Recognizing a mixed hydrophobic and acidic surface on RsfS

A surface that mixes exposed hydrophobic groups with charges poses a double problem: a partner must cover the former without stripping the latter of water and giving nothing in return. Ribosomal silencing factor RsfS from Natranaerobius has such a surface, and here it was the target for a 73-residue helical minibinder. All structures and outcomes were computed, so each verdict reflects a predicted interface rather than a measured affinity.

Target sequence: MQDSLQLAKNIAKKLDDKKGKDIVLLKVKDITLIADYFVIVTGTSTTHIQSLAENLISSLKEEDDFSPLHKEGLAEGNWILLDYDSVLVHIFLEDTREFYNLERLWGEAEEITL

Starting binder: NEEEERKDAIFRDYNRQIDKVVDHADEMLEEVEESGGSEEEIEEGLDKIDKFVDKMTFILGPKYKRLLAKLLQ

The two are predicted to dock like this:
Amino acid sequence: MQDSLQLAKNIAKKLDDKKGKDIVLLKVKDITLIADYFVIVTGTSTTHIQSLAENLISSLKEEDDFSPLHKEGLAEGNWILLDYDSVLVHIFLEDTREFYNLERLWGEAEEITL
Amino acid sequence: NEEEERKDAIFRDYNRQIDKVVDHADEMLEEVEESGGSEEEIEEGLDKIDKFVDKMTFILGPKYKRLLAKLLQ
Repeated sequence: MQDSLQLAKNIAKKLDDKKGKDIVLLKVKDITLIADYFVIVTGTSTTHIQSLAENLISSLKEEDDFSPLHKEGLAEGNWILLDYDSVLVHIFLEDTREFYNLERLWGEAEEITL
Repeated sequence: NEEEERKDAIFRDYNRQIDKVVDHADEMLEEVEESGGSEEEIEEGLDKIDKFVDKMTFILGPKYKRLLAKLLQ
């Protein structure tokens, strides 16, 4: 079984390499069964967040033969969600991230320092 | 009986996450209503909240179905 923390850090690194902003890693494994970690990132435009998502998908497929279980919001480009089983990736436009404020929703989660 | 206890824990976690989504939607609703925005801005906020609830519930369902399927195998 893959180490979920290592997967989350790898995802964060790949998003950072493609200029993702304000990357936050939340540990949720002790507060819900749906995942072990959330990775939250901001992109600068619809095109940028779509590129962040597509580059991440391609990279994990090439390196680890690992595809997301679910993808949501890729076409709309406001809030993209990628479900990597133990890690949920949330890619937002800045205003959309501020409005939904998922970090408050899971405010009890430990933030892992990158 | 162990299986039944694990199934109950999965449903309790599901219900807890649904409650969090609803509470968060209520918080966002209060913020939209208190914003002093135009009718148009308020309607946009309400639409975003509806989409949040829809997206979160669509994500939670398959996760819990998969947890239950693993348990019942």

The binder's first helix ran past target Thr32 and Leu33 and the stretch from Phe99 to Glu108. Its second crossed target Tyr100, Trp79 and Leu81 and reached Asp83 and Asp85. Each variant was made from, and compared with, the best binder so far, called the reference.

The first variant combined Val21Leu, Lys48Tyr and Arg66Leu. Binder Val21 had no steady contact, Lys48 lay against target Phe99 and Tyr100, and Arg66 formed a salt bridge with target Asp85. Predicted binding was reduced. Tyr48 added target Thr96, but the new leucines only grazed the target. The lost salt bridge may have outweighed these small additions.

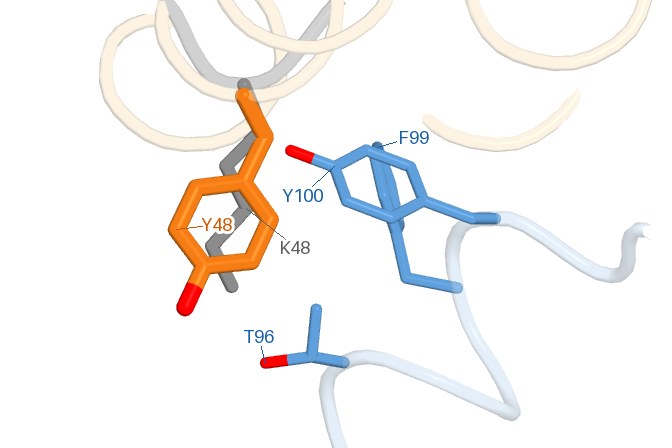
Lys48Tyr beside target Thr96, Phe99 and Tyr100, with the old side chain gray, the new one orange and target residues blue. Only one of the repeated predictions is pictured each time, with dashes for its possible hydrogen bonds; some don't hold up in repeat predictions, and the text doesn't count them.

Lys48Arg, Phe52Trp and Ile59Pro came next. Binder Lys48 met target Phe99 and Tyr100, Phe52 sat among target Trp79, Tyr100 and Leu105, and Ile59 covered target Leu81. The modelled interface deteriorated sharply. Trp52 additionally reached target Leu102, but Arg48 lost its packing against Tyr100 and Pro59 made little contact. Proline probably disturbed the helix, and the larger ring may also have fitted poorly.

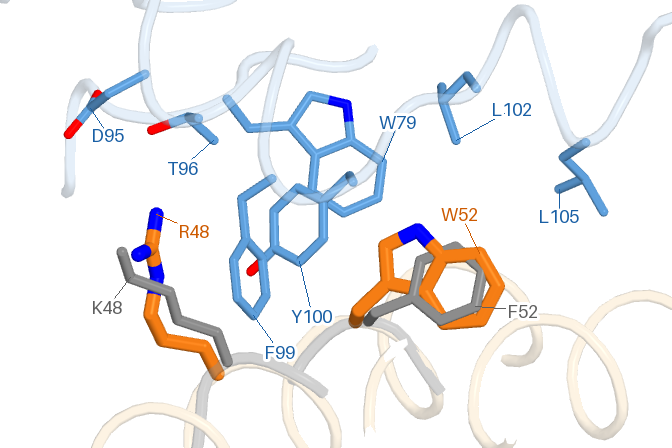
Phe52Trp and Lys48Arg near target Trp79, Phe99, Tyr100, Leu102 and Leu105.

Lys20Arg was paired with Met56Glu. Binder Lys20 engaged target Leu105, Trp106 and Glu108, while Met56 rested on target Trp79 and Trp106. The predicted effect was negative. Arg20 preserved the lysine's contacts, whereas Glu56 lost Trp106, which cast suspicion on the glutamate.

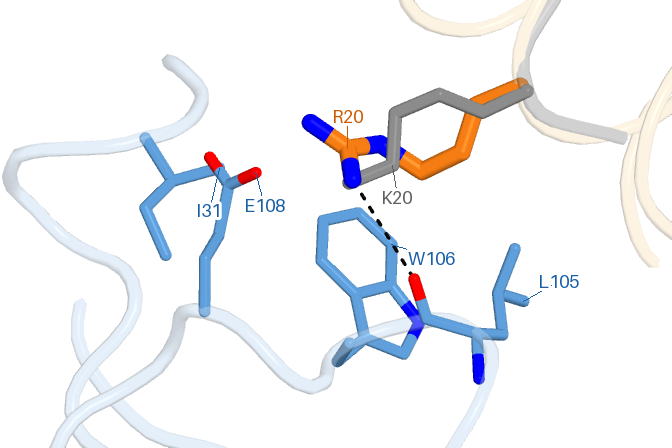
Lys20Arg with target Ile31, Leu105, Trp106 and Glu108.

Met56Glu was then made alone, replacing the methionine beside the target tryptophans. It was predicted to destabilize the complex. Glu56 retained only target Trp79, and binder Lys20 lost its salt bridge to target Glu108. This aromatic neighborhood probably could not repay the cost of desolvating a carboxylate.

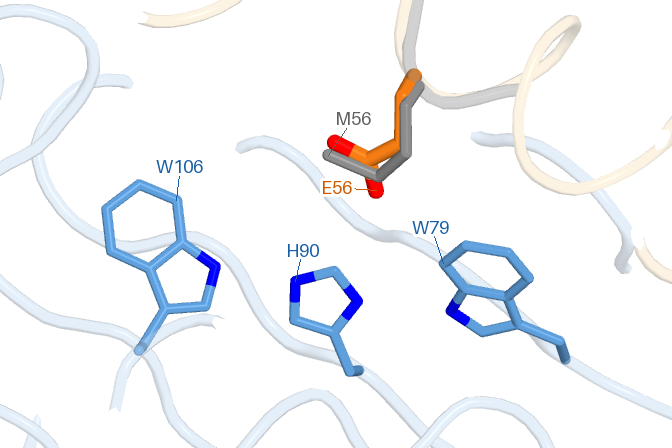
Met56Glu with target Trp79, His90 and Trp106.

Lys51Val and Phe52Tyr altered a lysine that skimmed target Tyr100 and the ring lodged among target Trp79, Tyr100 and Leu105. The modelled interface deteriorated. Val51 remained marginal, while Tyr52 exchanged target Leu105 for Leu102, and binder Arg66 lost its salt bridge. Accommodating the hydroxyl may have displaced the ring, although the valine, a poor helix former, could also have contributed.

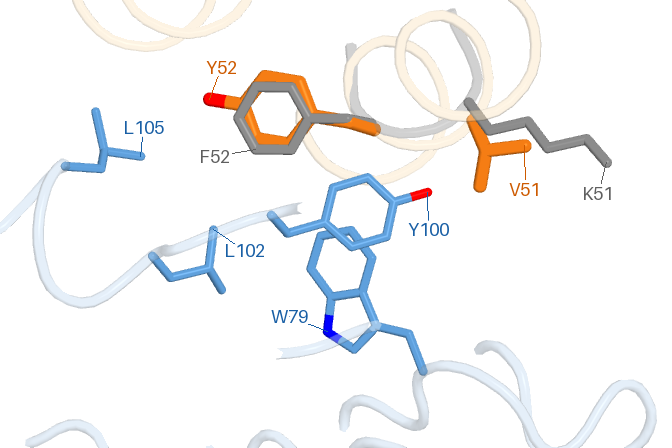
Phe52Tyr and Lys51Val near target Trp79, Tyr100, Leu102 and Leu105.

Another variant carried Lys55Arg, Leu60Ile and Lys63Arg. Binder Lys55 lay along target Glu72 and Trp79, Leu60 met target Ile34, and Lys63 engaged target Ile34, Asp83 and Asp85. Predicted binding was essentially unchanged, and the reference stood. Arg55 and Arg63 added salt bridges to target Glu76 and Asp85, respectively, while Ile60 drew back from Ile34. Exposed ion pairs often yield little, and looser packing may have cancelled any gain.

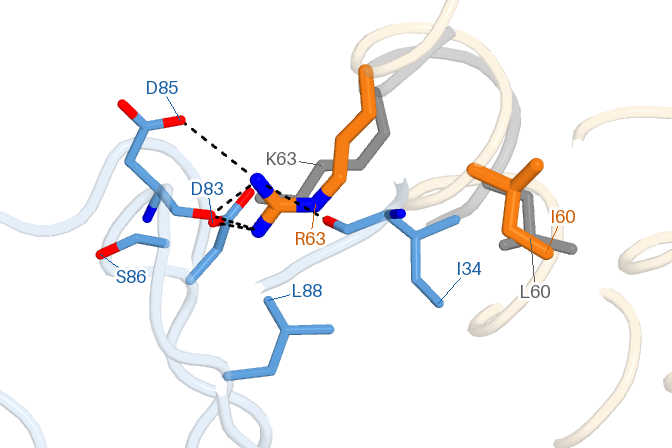
Lys63Arg and Leu60Ile near target Ile34, Asp83 and Asp85.

Phe11Leu, Met28Leu and Lys48Met followed. Binder Phe11 had no lasting contact, while Met28 and Lys48 both leaned on target Phe99 and Tyr100. The predicted effect was about neutral, and the substitutions were not kept. Leu28 lost target Tyr100, and Met48 added target Thr96. Methionine seemed able to stand in for the lysine's hydrocarbon stem.

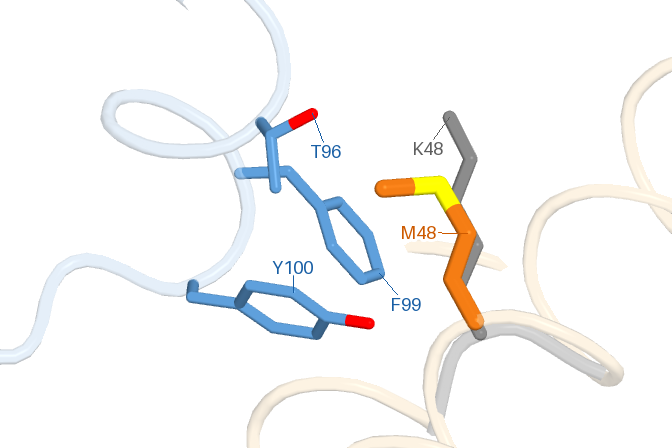
Lys48Met beside target Thr96, Phe99 and Tyr100.

His24Tyr came with Lys55Met and Phe58Gly. Binder His24 hydrogen-bonded to the backbone of target Tyr100 and touched Asn101, Arg104 and Leu105. Binder Lys55 met target Glu72 and Trp79, and Phe58 had no steady partner. The modelled interface improved, and this variant became the reference. Tyr24 bonded to the backbone of both Tyr100 and Asn101 and lay against Tyr100, Arg104 and Leu105. Met55 kept the lysine's packing without its hydrogen bond, and Gly58 brushed target His70. The tyrosine's longer reach was a plausible cause, though it was not tested alone.

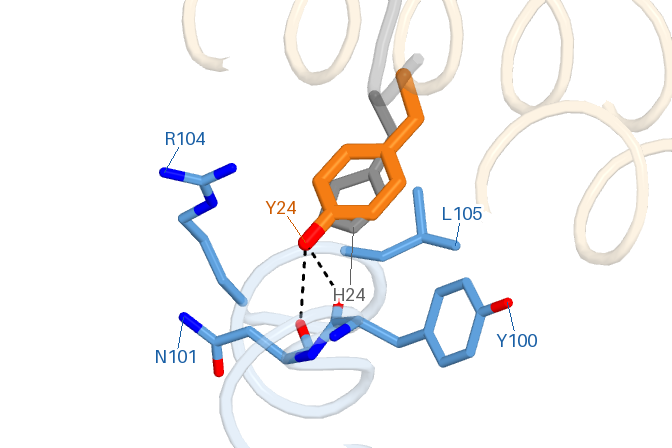
His24Tyr with target Tyr100, Asn101, Arg104 and Leu105.

Asp13Gln and Gly45Tyr were tried together. Binder Asp13 hydrogen-bonded to target Thr32 and the backbone of Leu33, while Gly45 scarcely reached target Phe99. Predicted binding was reduced. Gln13 lost those hydrogen bonds, and Tyr45 met Phe99 as binder Val32 and Ile49 parted from it. The short carboxylate probably suited the target loop better, and the new ring may merely have displaced existing packing.

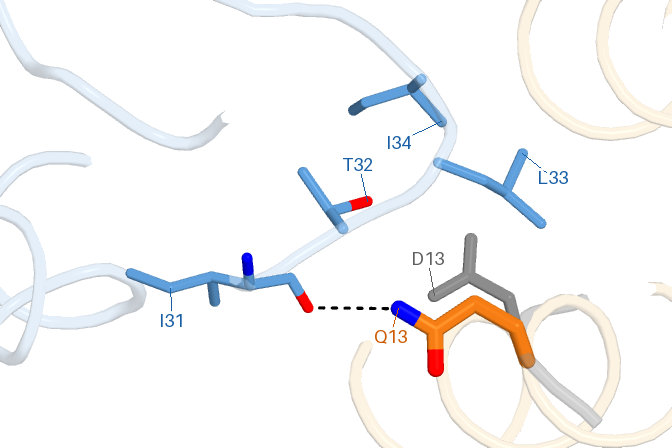
Asp13Gln beside target Ile31, Thr32, Leu33 and Ile34.

Ile59Glu, made alone, replaced a side chain resting on target His70 and Leu81. The predicted effect was positive, and the substitution was carried forward. Glu59 lay against target Leu81, Asp83 and Leu88, with its charge close to the like charge of Asp83. The contacts did not readily explain the gain, though the new packing may have offset the repulsion.

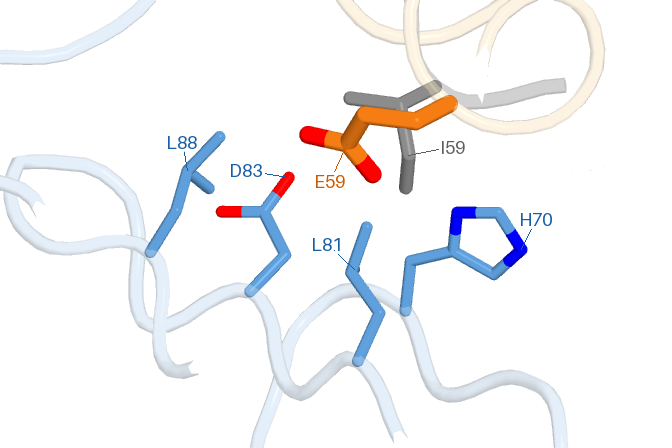
Ile59Glu with target His70, Leu81, Asp83 and Leu88.

Ala9Asp, Arg16Lys and Phe52Val formed the next variant. Binder Ala9 and Arg16 lightly touched target Leu33 and Ile31, respectively, while Phe52 spanned target Trp79, Tyr100 and Leu105. Predicted binding was greatly reduced. The binder could not be placed with confidence, so no new contacts could be read. Valine was probably too small to replace the ring, although its effect was not isolated.

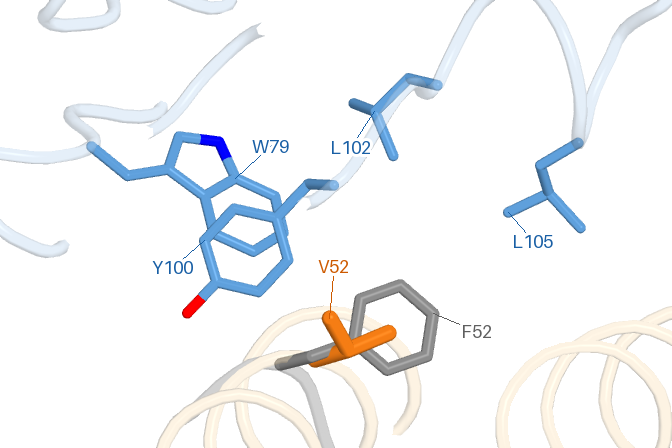
The Phe52Val site with target Trp79, Tyr100, Leu102 and Leu105.

Lys20Arg returned, now with Lys70Arg. In the reference, binder Lys20 touched target Leu105 and Trp106 and paired with Glu108, while Lys70 paired with target Asp85. The combination was predicted to stabilize the complex and joined the reference. Both arginines kept these contacts, Arg20 added a hydrogen bond to the Leu105 backbone, and binder Lys51 gained a salt bridge to target Glu76. Guanidinium may have helped by serving a carboxylate and a backbone carbonyl at once. The result also fitted Met56Glu having caused the earlier loss.

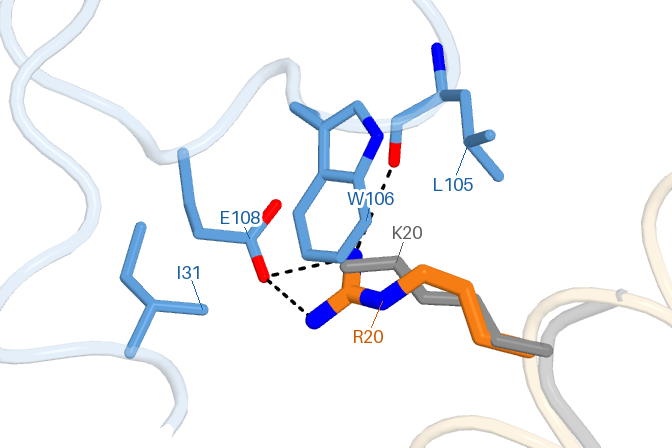
Lys20Arg beside target Ile31, Leu105, Trp106 and Glu108.

Ile10Val and Phe52Leu changed a residue at the edge of target Leu33 and the ring contacting target Trp79, Tyr100 and Leu105. The predicted effect was strongly negative. Val10 stayed peripheral, but Leu52 no longer reached Leu105, and binder Tyr24 lost a hydrogen bond to target Arg104. Hydrophobicity alone appeared insufficient at position 52.

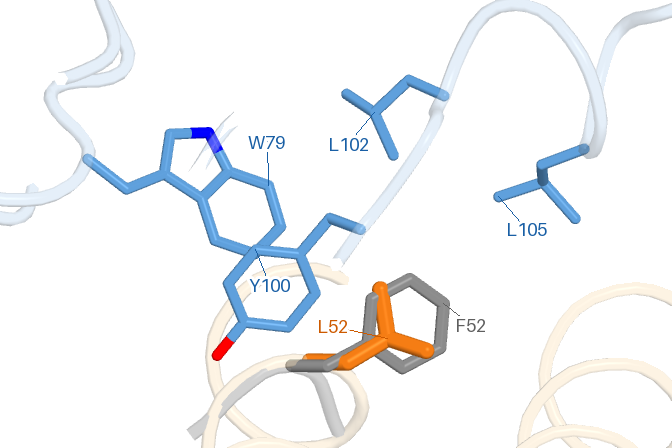
Phe52Leu among target Trp79, Tyr100, Leu102 and Leu105.

Met28Tyr was combined with Leu67Met. Binder Met28 had lain against target Phe99 and Tyr100, and Leu67 against target Leu33. The modelled interface deteriorated markedly. Tyr28 added hydrogen bonds to the target backbone and Met67 added target Ile34, yet binder Glu31 lost its salt bridge to target Arg104, and binder Val32 and Ile49 lost Phe99. The rigid ring may have wedged its neighbors away from the surface.

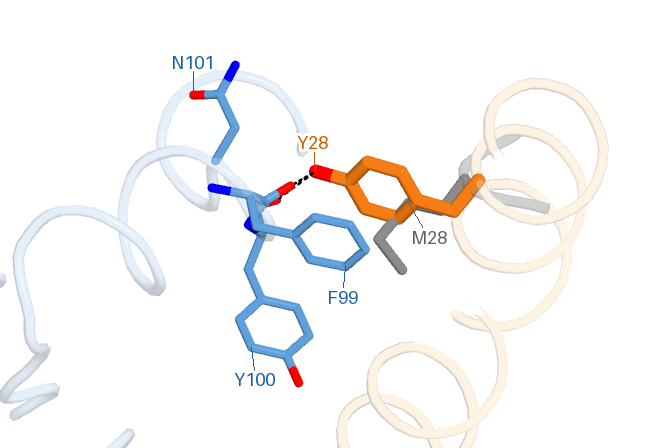
Met28Tyr with target Phe99, Tyr100 and Asn101.

Glu27Leu and Tyr64Thr replaced a glutamate that by then only skirted target Arg104 and a tyrosine resting on target Ile34. Predicted binding was improved, and both entered the reference. Leu27 remained marginal and Thr64 had no steady contact, but binder Gln17 gained a hydrogen bond to the backbone of target Ile31, and binder Lys63 settled against target Asp83. The substituted residues' own contacts did not explain the result, which may have reflected a small adjustment of the helices.

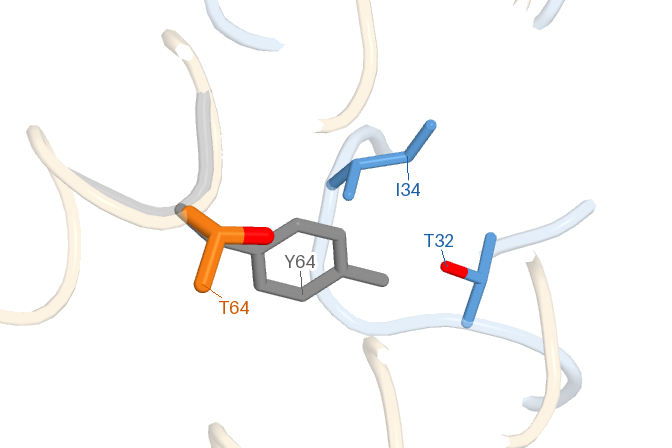
Tyr64Thr near target Thr32 and Ile34.

Arg20Lys, Lys48Gln and Phe52Met were introduced together. Binder Arg20 engaged target Leu105, Trp106 and Glu108, Lys48 met target Phe99 and Tyr100, and Phe52 still bridged target Trp79, Tyr100 and Leu105. The set was predicted to destabilize the complex severely. Gln48 preserved the old contacts, but Lys20 lost the hydrogen bond to Leu105 and Met52 lost touch with that residue. A loosened hold around Leu105 was a likely reason.

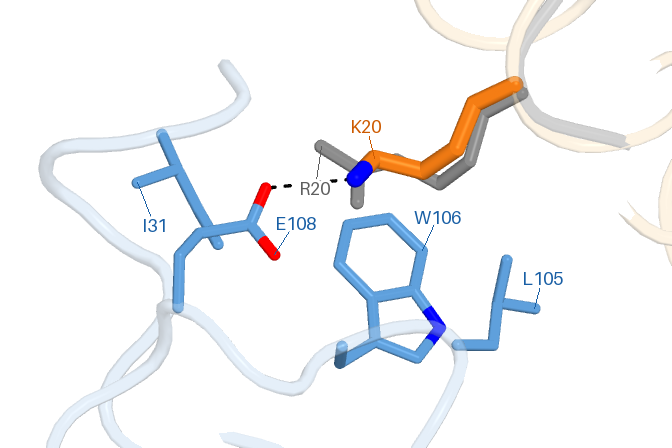
Arg20Lys with target Ile31, Leu105, Trp106 and Glu108.

Glu41Asp was joined by Lys48Met and Phe52Leu. Binder Glu41 had no steady contact, Lys48 adjoined target Phe99 and Tyr100, and Phe52 lay among target Trp79, Tyr100 and Leu105. Predicted binding was much reduced. Met48 now met target Glu72, Trp79 and Leu81, the backbone of Asp41 bonded to Tyr100, and Leu52 kept only Trp79. The binder had shifted across the surface, suggesting that the phenyl ring had helped fix its register.

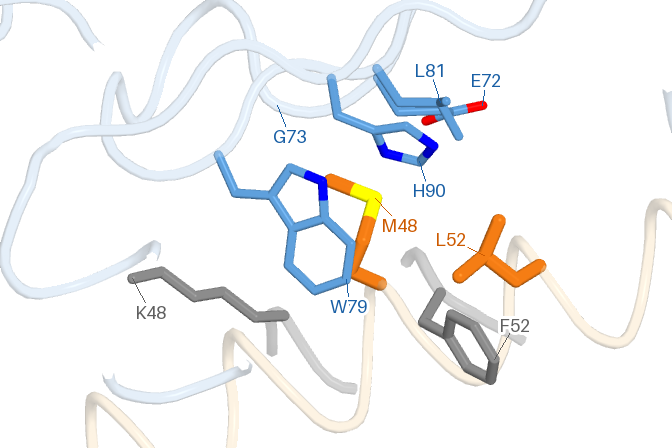
Phe52Leu and Lys48Met near target Glu72, Trp79 and Leu81, with the old binder laid onto the new pose.

The best design overall carried Lys20Arg, His24Tyr, Glu27Leu, Lys55Met, Phe58Gly, Ile59Glu, Tyr64Thr and Lys70Arg. Its predicted binding was greatly improved over the start, and its interface was modelled with confidence.

Final binder: NEEEERKDAIFRDYNRQIDRVVDYADLMLEEVEESGGSEEEIEEGLDKIDKFVDMMTGELGPKTKRLLARLLQ

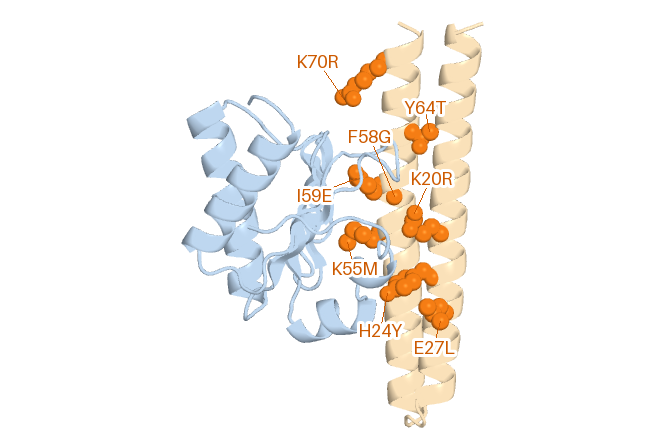
The final complex, with the target pale blue, the binder pale orange and side chains that differ from the start as orange spheres.

The predictions favored an interface centered on binder Phe52, fitted among target Trp79, Tyr100 and Leu105. Every variant that replaced it fared worse, whether with a larger, smaller or more polar residue, although it was never changed alone. Around it they favored flexible nonpolar side chains at binder positions 28 and 56, with binder Val32 and Ile49 left against target Phe99. Binder Tyr24 and Arg20, each adopted alongside other substitutions, combined packing with hydrogen bonds to the target backbone.

At the margins, the preferred design held the target's Thr32 loop with Asp13, faced target Asp83 and Asp85 with the positive charges of Lys63 and Arg70, and placed glutamate rather than isoleucine at position 59. The predictions argued against a carboxylate at binder position 56 and, less directly, against proline at 59, glutamine at 13 and bulky rings at 28 or 45, whose added contacts came with the loss of packing around target Phe99.